The binder covers a mostly helical surface of its target, a Sel1 repeat family protein from Aestuariivirga, where aromatic side chains lie among charged and polar ones. The binder is a nanobody, numbered sequentially along its chain rather than by an antibody scheme. All structures and outcomes here are computed predictions, and real binding may differ.

Target sequence: MKKLFAVIALFLWFQPAAAGELSQGISAYRARNYETAVALIMPLAKRGDPYAAFTLAAMYDNGIGVPRNFDLALTWYKRAGAQGLADGQYMAGRFYGGGRGVKQDIAKALFWLELAAAGGHPLAPLLRDQHYNQLKDKVRQRVMADATEWQAQHPVQLRCNVNRCIYPTWTRRPGWTPFDQQFFYPGYTQQFFYQGYN

Starting binder: QVQLVESGGGSAQPGGSLRLSCAVSGSKFPIYAMGWFRQAPGKQRELVARIIRSDGSTNYADSVKGRFTISRDNGWNTVYLQSNSLKPEDSAVYYCNVGFNLPEYDAYIDYWGQGTQVTVSS

Predicted starting complex, target first:
């Protein structure tokens, strides 16, 4: 749940209780108690918690705790991203850029990746620039203007960390280990997922 | 940036009426929906009434049908809830909810008012 001043009041009242439920859901997931994790995470996501929305999206993306569903994963990544969560913006951009669970759309990918890059997501600038260069001038100028205006109207910038998000599972390529440079969350594990596209 | 200003709450006697208003400002994106939710102590927030811009359709909670009417101004800058035949069970904090979108990119966001107390005495 997100409001400009009510965010301040919600931070005071929600953070202890809502953070408690979110933390419990993430702990349940890590303990492989997936029914409990869904029961705790899904209501928080539906109430507008961006970290719960991202975590639910990751569960649909992985097919863990819920049947795999890329359409629902993208839906929940976008809900998290619309509320300013750069990690959700990045994943939405990847889904549109790669055509994962949705028809490929580079203009939509650029929009979400520009938001993620502006929000400080470490993997977004490279992919954003690649998609920017794929589009004709008129199209990319419109997309960048729209992203700028969205950010101006909703300037909230949030990031995941290991305490408030579950990330999508990495897929190891045959003969290659994508985790040889695992740094602090947030963001670093996404680099190998991006490079693989598949 | 986006501001929602609720007014019109307060106390009423059973059978009375209140008119809630929510003024929306600071948005450069189109509104796709406006509505009212309420939350009584110890209960979950629930939909009271909602109006969709695309087709003008409305949706009401069963508990308020026939008693409450949602409306808005022509410019979609203010949403109203005319609350008639009030009952003590209607006592709650009422929250305005306004949805904005940028459909070219499938971006959607909702904003919530701070809430206004409605109290119906027994």
């Amino acid at each position: 749940m997100k409001k400009l001043f009510a965010v301040i009041a919600l931070f005071l009242w929600f953070q202890p209780a809502a953070a408690g439920e979110l933390s419990q859901g993430i702990s349940a997931y890590r303990a492989r108690n997936y029914e409990t994790a869904v029961a705790l995470i899904m209501p928080l996501a539906k109430r507008g918690d961006p970290y719960a929305a991202f975590t639910l999206a990751a569960m649909y993306d992985n097919g863990i705790g819920v049947p795999r569903n890329f359409d629902l994963a993208l839906t929940w990544y976008k809900r998290a991203g619309a509320q300013g969560l750069a990690d959700g913006q990045y994943m939405a951009g990847r889904f549109y850029g790669g055509g994962r669970g949705v028809k490929q759309d580079i203009a939509k990918a650029l929009f979400w990746l520009e938001l993620a890059a502006a929000g400080g997501h470490p993997l977004a600038p490279l992919l954003r620039d690649q998609h920017y260069n794929q589009l004709k001038d008129k199209v990319r100028q419109r997309v960048m203007a729209d992203a700028t205006e969205w950010q101006a109207q909703h300037p909230v910038q949030l990031r995941c960390n290991v305490n408030r998000c579950i990330y999508p599972t990495w897929t190891r390529r045959p003969g290659w280990t994508p985790f040889d440079q695992q740094f602090f969350y947030p963001g670093y594990t996404q680099q190998f997922f991006y490079q693989g596209y598949n | 940036q986006v501001q929602l200003v609720e007014s019109g709450g307060g106390s009423a006697q059973p059978g009375g009426s209140l008119r809630l208003s929510c003024a929306v400002s600071g948005s450069k994106f189109p509104i796709y929906a406006m509505g009212w939710f309420r939350q009584a102590p110890g209960k979950q927030r629930e939909l009271v009434a909602r109006i969709i811009r695309s087709d003008g359709s409305t949706n009401y909670a069963d508990s308020v049908k026939g008693r409450f009417t949602i409306s808005r101004d022509n410019g979609w800058n203010t949403v109203y809830l005319q609350s008639n035949s009030l009952k003590p069970e209607d006592s709650a904090v009422y929250y305005c909810n306004v949805g904005f979108n940028l459909p070219e990119y499938d971006a959607y966001i909702d904003y919530w008012g701070q809430g206004t107390q409605v109290t119906v005495s027994s």

At the start, the binder's CDR3 loop sets Leu102, Tyr105, Ala107 and Ile109 against a patch that includes target Phe111, Trp112 and Trp150, while CDR1 meets target Glu149 and Gln153. Every change is in the binder, and each mutant is compared with its parent sequence, the best design up to that point.

Problem: Indicate whether Ser27Ile/Tyr105Ser raises, lowers, or preserves predicted binding to the target.

Solution: It lowers predicted binding sharply and is discarded. In the parent, binder Ser27 hydrogen-bonds to target Gln153. Binder Tyr105 rests against target Lys108, Phe111, Val143 and Asp146, with a hydrogen bond to Asp146 and a backbone hydrogen bond with Trp112. The mutant cannot be placed reliably. Serine is probably too short to replace tyrosine, but isoleucine also removes a hydroxyl, so either change could be responsible.

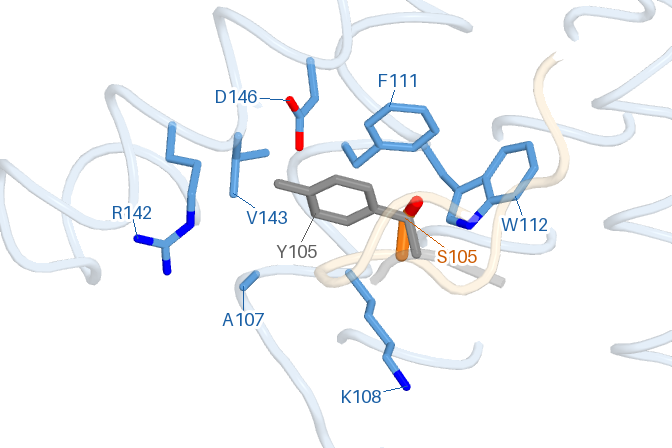
Tyr105Ser near target Phe111, Trp112 and Asp146, with the old side chain gray, the new one orange and target residues blue. Here and below, any dashes link polar atoms that lie close in one sampled model; the description keeps to bonds found in a majority of the models.

Problem: Is Lys28Tyr a neutral change as far as modelled binding goes?

Solution: Yes, it is about neutral in the model, and the parent sequence stays. Binder Lys28 forms a salt bridge with target Glu149. Tyrosine instead lies against target Glu149 and Gln153 and keeps the backbone hydrogen bond to Gln153. The salt bridge may be worth little, or the new packing may offset its loss.

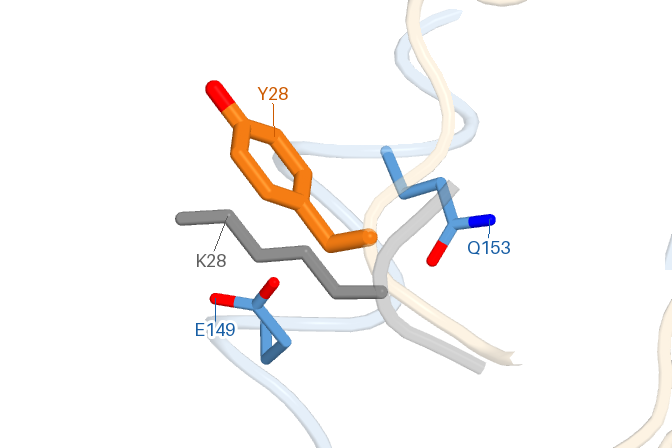
Lys28Tyr beside target Glu149 and Gln153.

Problem: Is the effect of Tyr105Phe on predicted affinity positive, negative, or null?

Solution: The predicted effect is strongly negative, so tyrosine stays. Phenylalanine keeps the ring and lacks only the hydroxyl, yet no convincing complex emerges. This suggests that the hydrogen bond to target Asp146 is needed alongside the ring's packing.

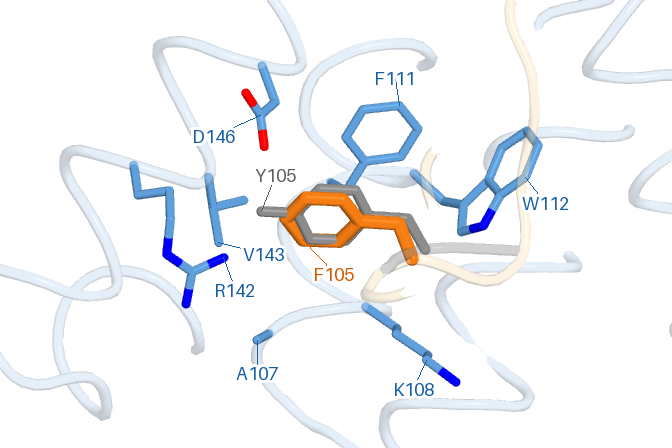
Tyr105Phe among target Phe111, Val143 and Asp146.

Problem: Indicate whether Leu102Val raises, lowers, or preserves computed binding.

Solution: It greatly lowers computed binding and is dropped. Binder Leu102 sits against the rings of target Phe111 and Trp150, whereas the mutant has no dependable placement. Valine is also hydrophobic, but it is shorter and branches nearer the backbone, so it may fall short of the rings or distort the loop.

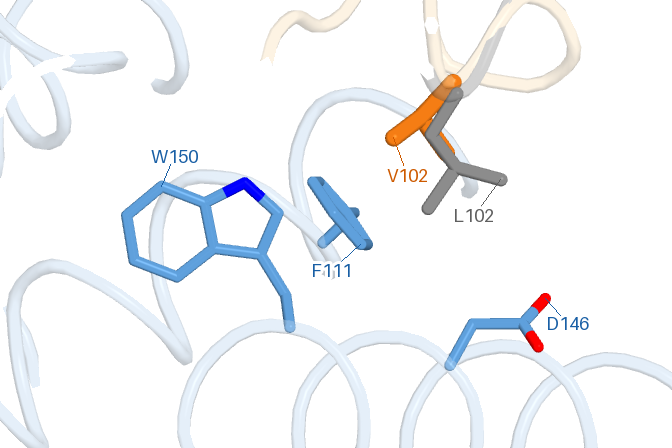
Leu102Val with target Phe111, Asp146 and Trp150.

Problem: Is Tyr105His/Tyr108Trp neutral as far as predicted binding goes?

Solution: No, it is predicted to be detrimental, and neither change is kept. The binder docks differently. Its His105 retains the hydrogen bonds with target Asp146 and Trp112 and most of the packing, but loses target Lys108. Binder Tyr108 only grazes target Ala82 and Trp150, while tryptophan meets target Phe5, Lys78 and Ala82 and makes a backbone hydrogen bond with Trp150. Histidine, a ring that can donate a hydrogen bond, seems a partial substitute for tyrosine, though the cost cannot be assigned to either change.

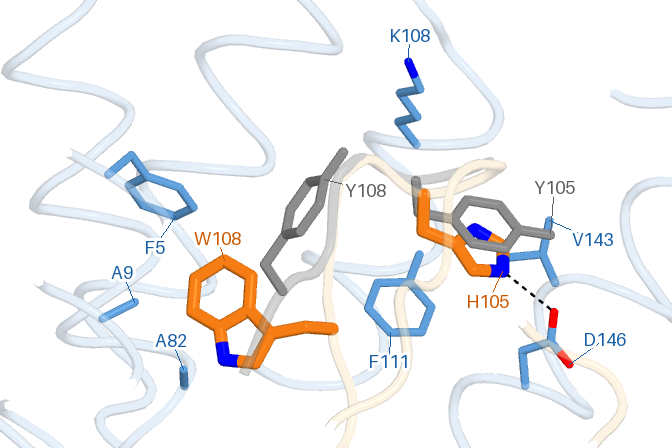
Tyr105His/Tyr108Trp with target Phe5, Ala82, Phe111 and Asp146.

Problem: Is the effect of Pro103Ala on modelled affinity positive, negative, or null?

Solution: The modelled effect is positive, and this mutant becomes the parent sequence. Binder Pro103 has no consistent target contact, and alanine only brushes target Lys108, too little to explain the gain. Removing proline's backbone constraint may let CDR3 settle more favorably, and the binder does adopt a different pose.

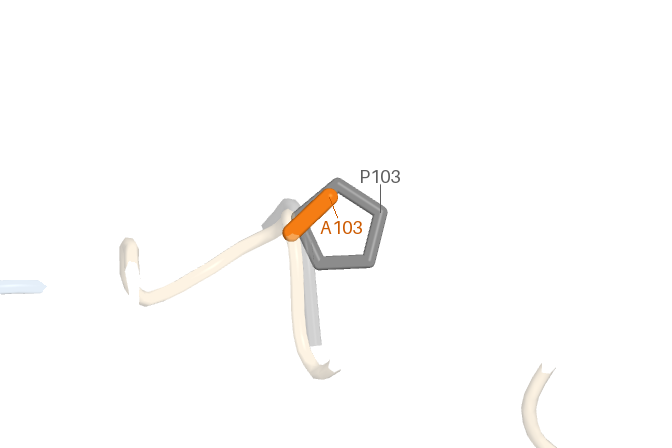
Pro103Ala, with no target residue near enough to be drawn.

Problem: Indicate whether Lys28Asn/Ile109Tyr raises, lowers, or preserves expected binding.

Solution: It lowers expected binding steeply, so the parent stands. Binder Lys28, now paired with target Asp146, gives up that salt bridge for asparagine's hydrogen bonds to target Glu149 and Gln153. Binder Ile109 lies against target Glu149, Trp150, Gln153 and His154, and tyrosine exchanges Glu149 and Gln153 for target Ala82 and Gln83. As the pose shifts, binder Val2, Ser27 and Phe29 gain contacts, but binder Asp106 loses packing and Tyr108 its backbone bond to target Trp150. The bulkier ring may displace CDR3, although neither change is isolated.

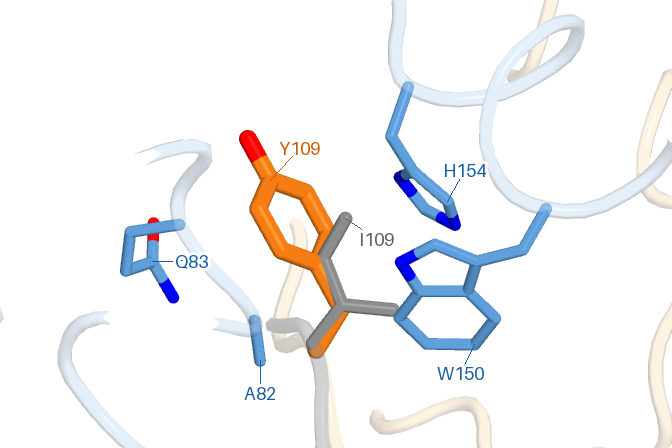
Ile109Tyr near target Ala82, Gln83, Trp150 and His154, with the old binder laid onto the new pose.

Problem: Is Tyr108Asp/Tyr111Phe neutral for computed binding?

Solution: No, it is computed to be highly detrimental and is set aside. In the parent, binder Tyr108 has a backbone hydrogen bond with target Trp150, and binder Tyr111 hydrogen-bonds to target Glu149 while touching Gln153. The mutant finds no trustworthy docking. The new negative charge, the lost ring at 108 or the lost hydroxyl at 111 could each contribute.

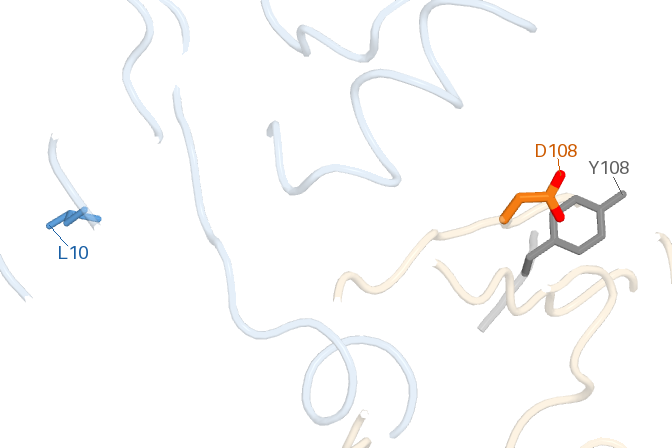
Tyr108Asp near target Leu10.

Problem: Is the effect of Lys28Leu/Tyr108Pro on predicted affinity positive, negative, or null?

Solution: The prediction is strongly negative, and the parent is retained. No reliable complex forms. Leucine cannot make binder Lys28's salt bridge to target Asp146. Proline restricts the backbone and lacks an amide hydrogen, which might disrupt the bond between binder position 108 and target Trp150. Their separate effects are unknown.

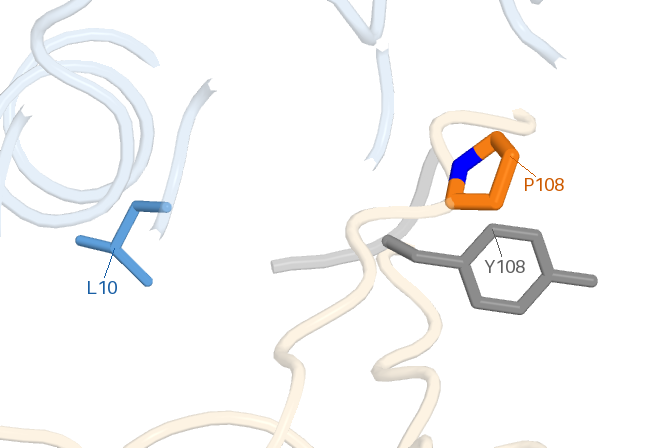
Tyr108Pro near target Leu10.

Problem: Indicate whether Gly99Ile/Tyr108Arg raises, lowers, or preserves modelled binding.

Solution: It raises modelled binding, and both changes enter the parent sequence. The pose shifts, but neither residue at binder position 99 steadily touches the target, and Arg108 keeps tyrosine's backbone hydrogen bond with target Trp150. These contacts leave the gain unexplained, though either change might influence the loop's shape.

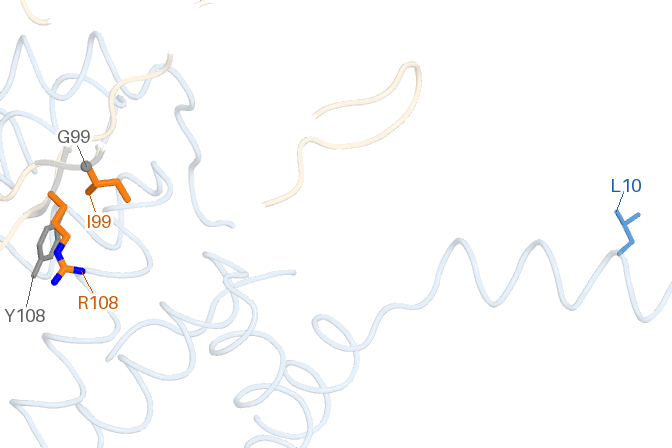
Gly99Ile/Tyr108Arg with target Leu10.

Problem: Is Tyr105Ile a neutral change as far as expected binding goes?

Solution: No, it is expected to be very detrimental, and tyrosine remains. Binder Tyr105 still nestles against target Phe111 and Val143 and hydrogen-bonds to Asp146, while the mutant's placement is uncertain. Isoleucine offers neither a ring nor a polar tip, so hydrophobicity alone appears insufficient.

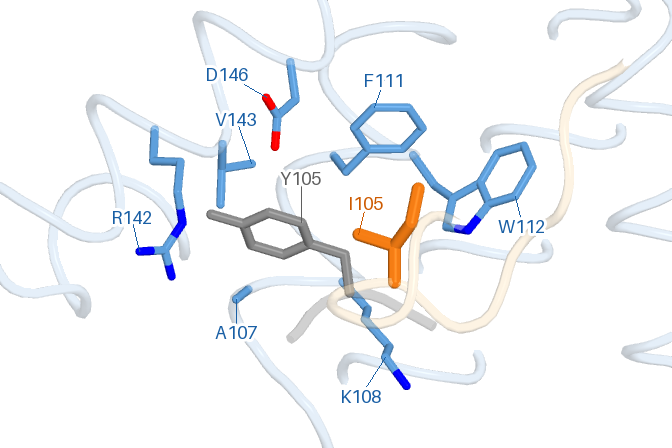
Tyr105Ile among target Phe111, Trp112, Val143 and Asp146.

Problem: Is the effect of Tyr105Arg/Ile109Leu on computed affinity positive, negative, or null?

Solution: The computed effect is strongly negative, and both changes are dropped. No credible pose emerges. Arginine could in principle pair with target Asp146, but its flexible chain may not reproduce tyrosine's fit against target Phe111 and Val143. Leucine also alters the branching where binder Ile109 meets target Trp150 and His154, so the cause may be shared.

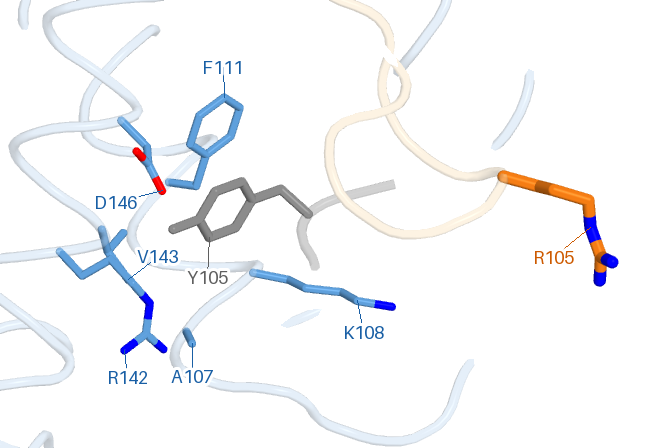
Tyr105Arg near target Phe111, Val143 and Asp146, with the mutant laid onto the parent's pose.

Problem: Indicate whether Asp110Asn/Tyr111Ala raises, lowers, or preserves predicted binding.

Solution: It roughly preserves predicted binding and is not carried forward. Binder Asn110 keeps the backbone hydrogen bond to target His154 but loses aspartate's additional bond. Binder Ala111 still touches target Gln153 but gives up Glu149. In the shifted pose, binder Phe29 gains packing against target Asp146 and Glu149, while binder Asp106 loses its packing against target Lys108. The gains may balance the losses, and neither original side chain seems indispensable.

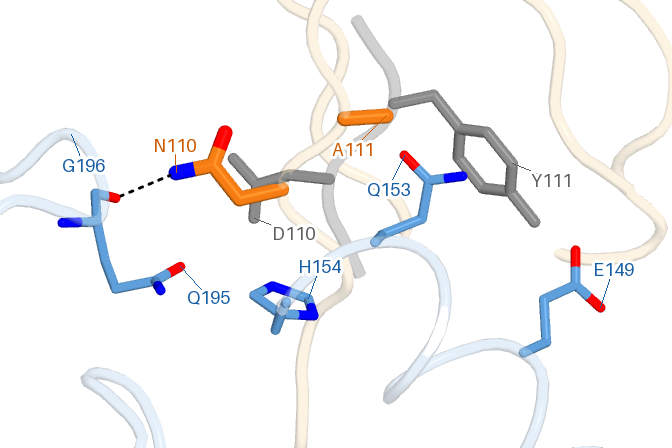
Asp110Asn/Tyr111Ala with target Glu149, Gln153 and His154.

Problem: Is Phe29Tyr a neutral change for modelled binding?

Solution: Yes, modelled binding is about the same, so the parent is unchanged. Binder Phe29 only skims target Asp146, whereas tyrosine presses against it and adds a hydrogen bond. Binder Lys28 meanwhile loses its salt bridge to that aspartate, so one polar interaction may simply replace another.

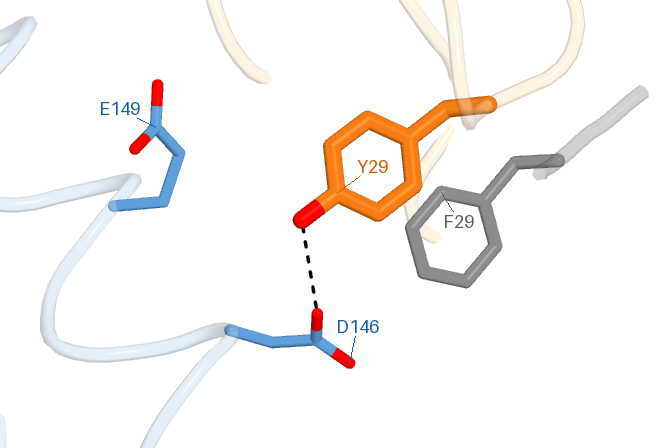
Phe29Tyr beside target Asp146 and Glu149.

Problem: Is the effect of Phe29Tyr/Phe100Met on expected affinity positive, negative, or null?

Solution: The expected effect is positive, and the pair joins the parent sequence. Binder Tyr29 again hydrogen-bonds to target Asp146 as Lys28's salt bridge disappears, and now also rests against target Glu149. Binder position 100 has no persistent target contact before or after. Since Phe29Tyr alone is neutral, Phe100Met appears to make the difference, by itself or together with tyrosine, perhaps by adjusting packing within the binder.

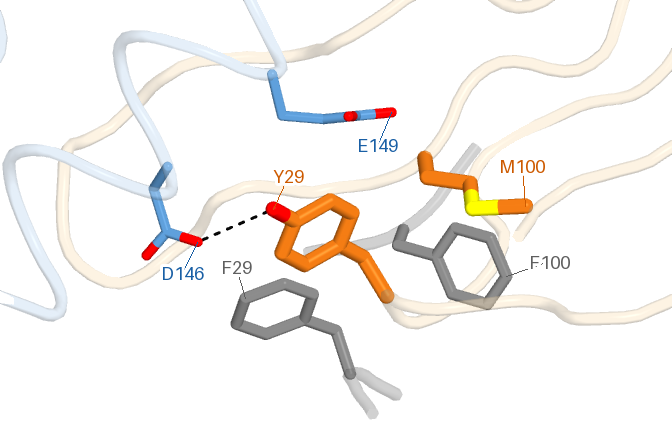
Phe29Tyr/Phe100Met with target Asp146 and Glu149.

Problem: Indicate whether Glu104Asp/Ile109Asn raises, lowers, or preserves computed binding.

Solution: It lowers computed binding severely and is discarded. The mutant cannot be docked with confidence. Binder Glu104 forms a salt bridge with target Arg142 despite lying near the like charge of target Asp146, and the shorter aspartate may upset that balance. Asparagine also puts a polar amide where binder Ile109 offers a nonpolar surface to target Trp150 and its neighbors. Either could account for the loss.

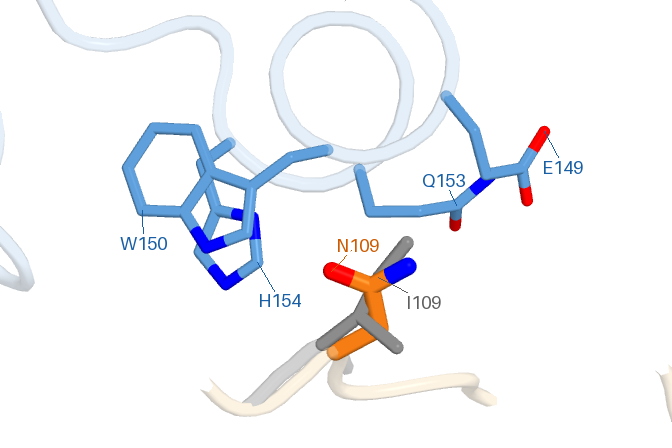
Ile109Asn among target Glu149, Trp150, Gln153 and His154.

Problem: Is Asp106Leu a neutral change as far as predicted binding goes?

Solution: No, it is predicted to be detrimental, so aspartate stays. Binder Asp106 forms salt bridges with target Lys78 and Lys108 and hydrogen-bonds to target Tyr96. In a different pose, leucine lies against target Lys108, Phe111 and Trp112, with a backbone hydrogen bond to Lys78. The new packing apparently does not repay the lost charge pairing.

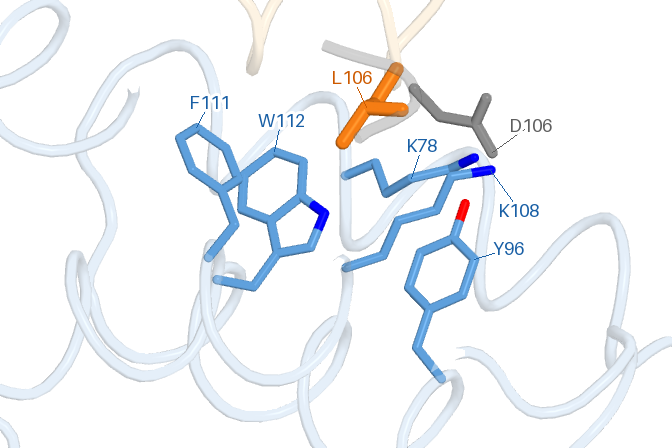
Asp106Leu with target Lys78, Tyr96, Lys108, Phe111 and Trp112.

The best design overall carries Phe29Tyr/Gly99Ile/Phe100Met/Pro103Ala/Tyr108Arg. It is predicted to bind far better than the starting binder, and its interface is modelled with confidence.

Final binder: QVQLVESGGGSAQPGGSLRLSCAVSGSKYPIYAMGWFRQAPGKQRELVARIIRSDGSTNYADSVKGRFTISRDNGWNTVYLQSNSLKPEDSAVYYCNVIMNLAEYDARIDYWGQGTQVTVSS

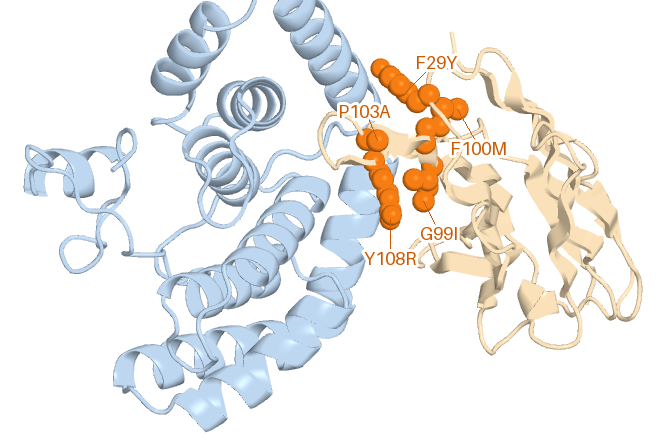
The final complex, with the target pale blue, the binder pale orange and side chains that differ from the start as orange spheres.

Against this target, the predictions favor an interface carried by CDR3. Binder position 105 does best with tyrosine, whose ring meets target Phe111 and Val143 while its hydroxyl reaches Asp146. Position 106 suits an acid between target Lys78 and Lys108, and position 102 prefers leucine to valine against target Phe111. Binder Ile109, against target Trp150 and His154, and binder Glu104, paired with target Arg142, look worth keeping, although that evidence comes only from double mutants.

The predictions also favor changes that add little direct contact: alanine over proline at binder position 103, Ile99 together with Arg108, and Met100 together with Tyr29, which bonds to target Asp146. Binder positions 28, 110 and 111 tolerate some substitutions. The changes to avoid are removing the ring or hydroxyl at 105, shortening 102, making 106 hydrophobic and, less certainly, replacing Ile109 or putting proline or aspartate at 108.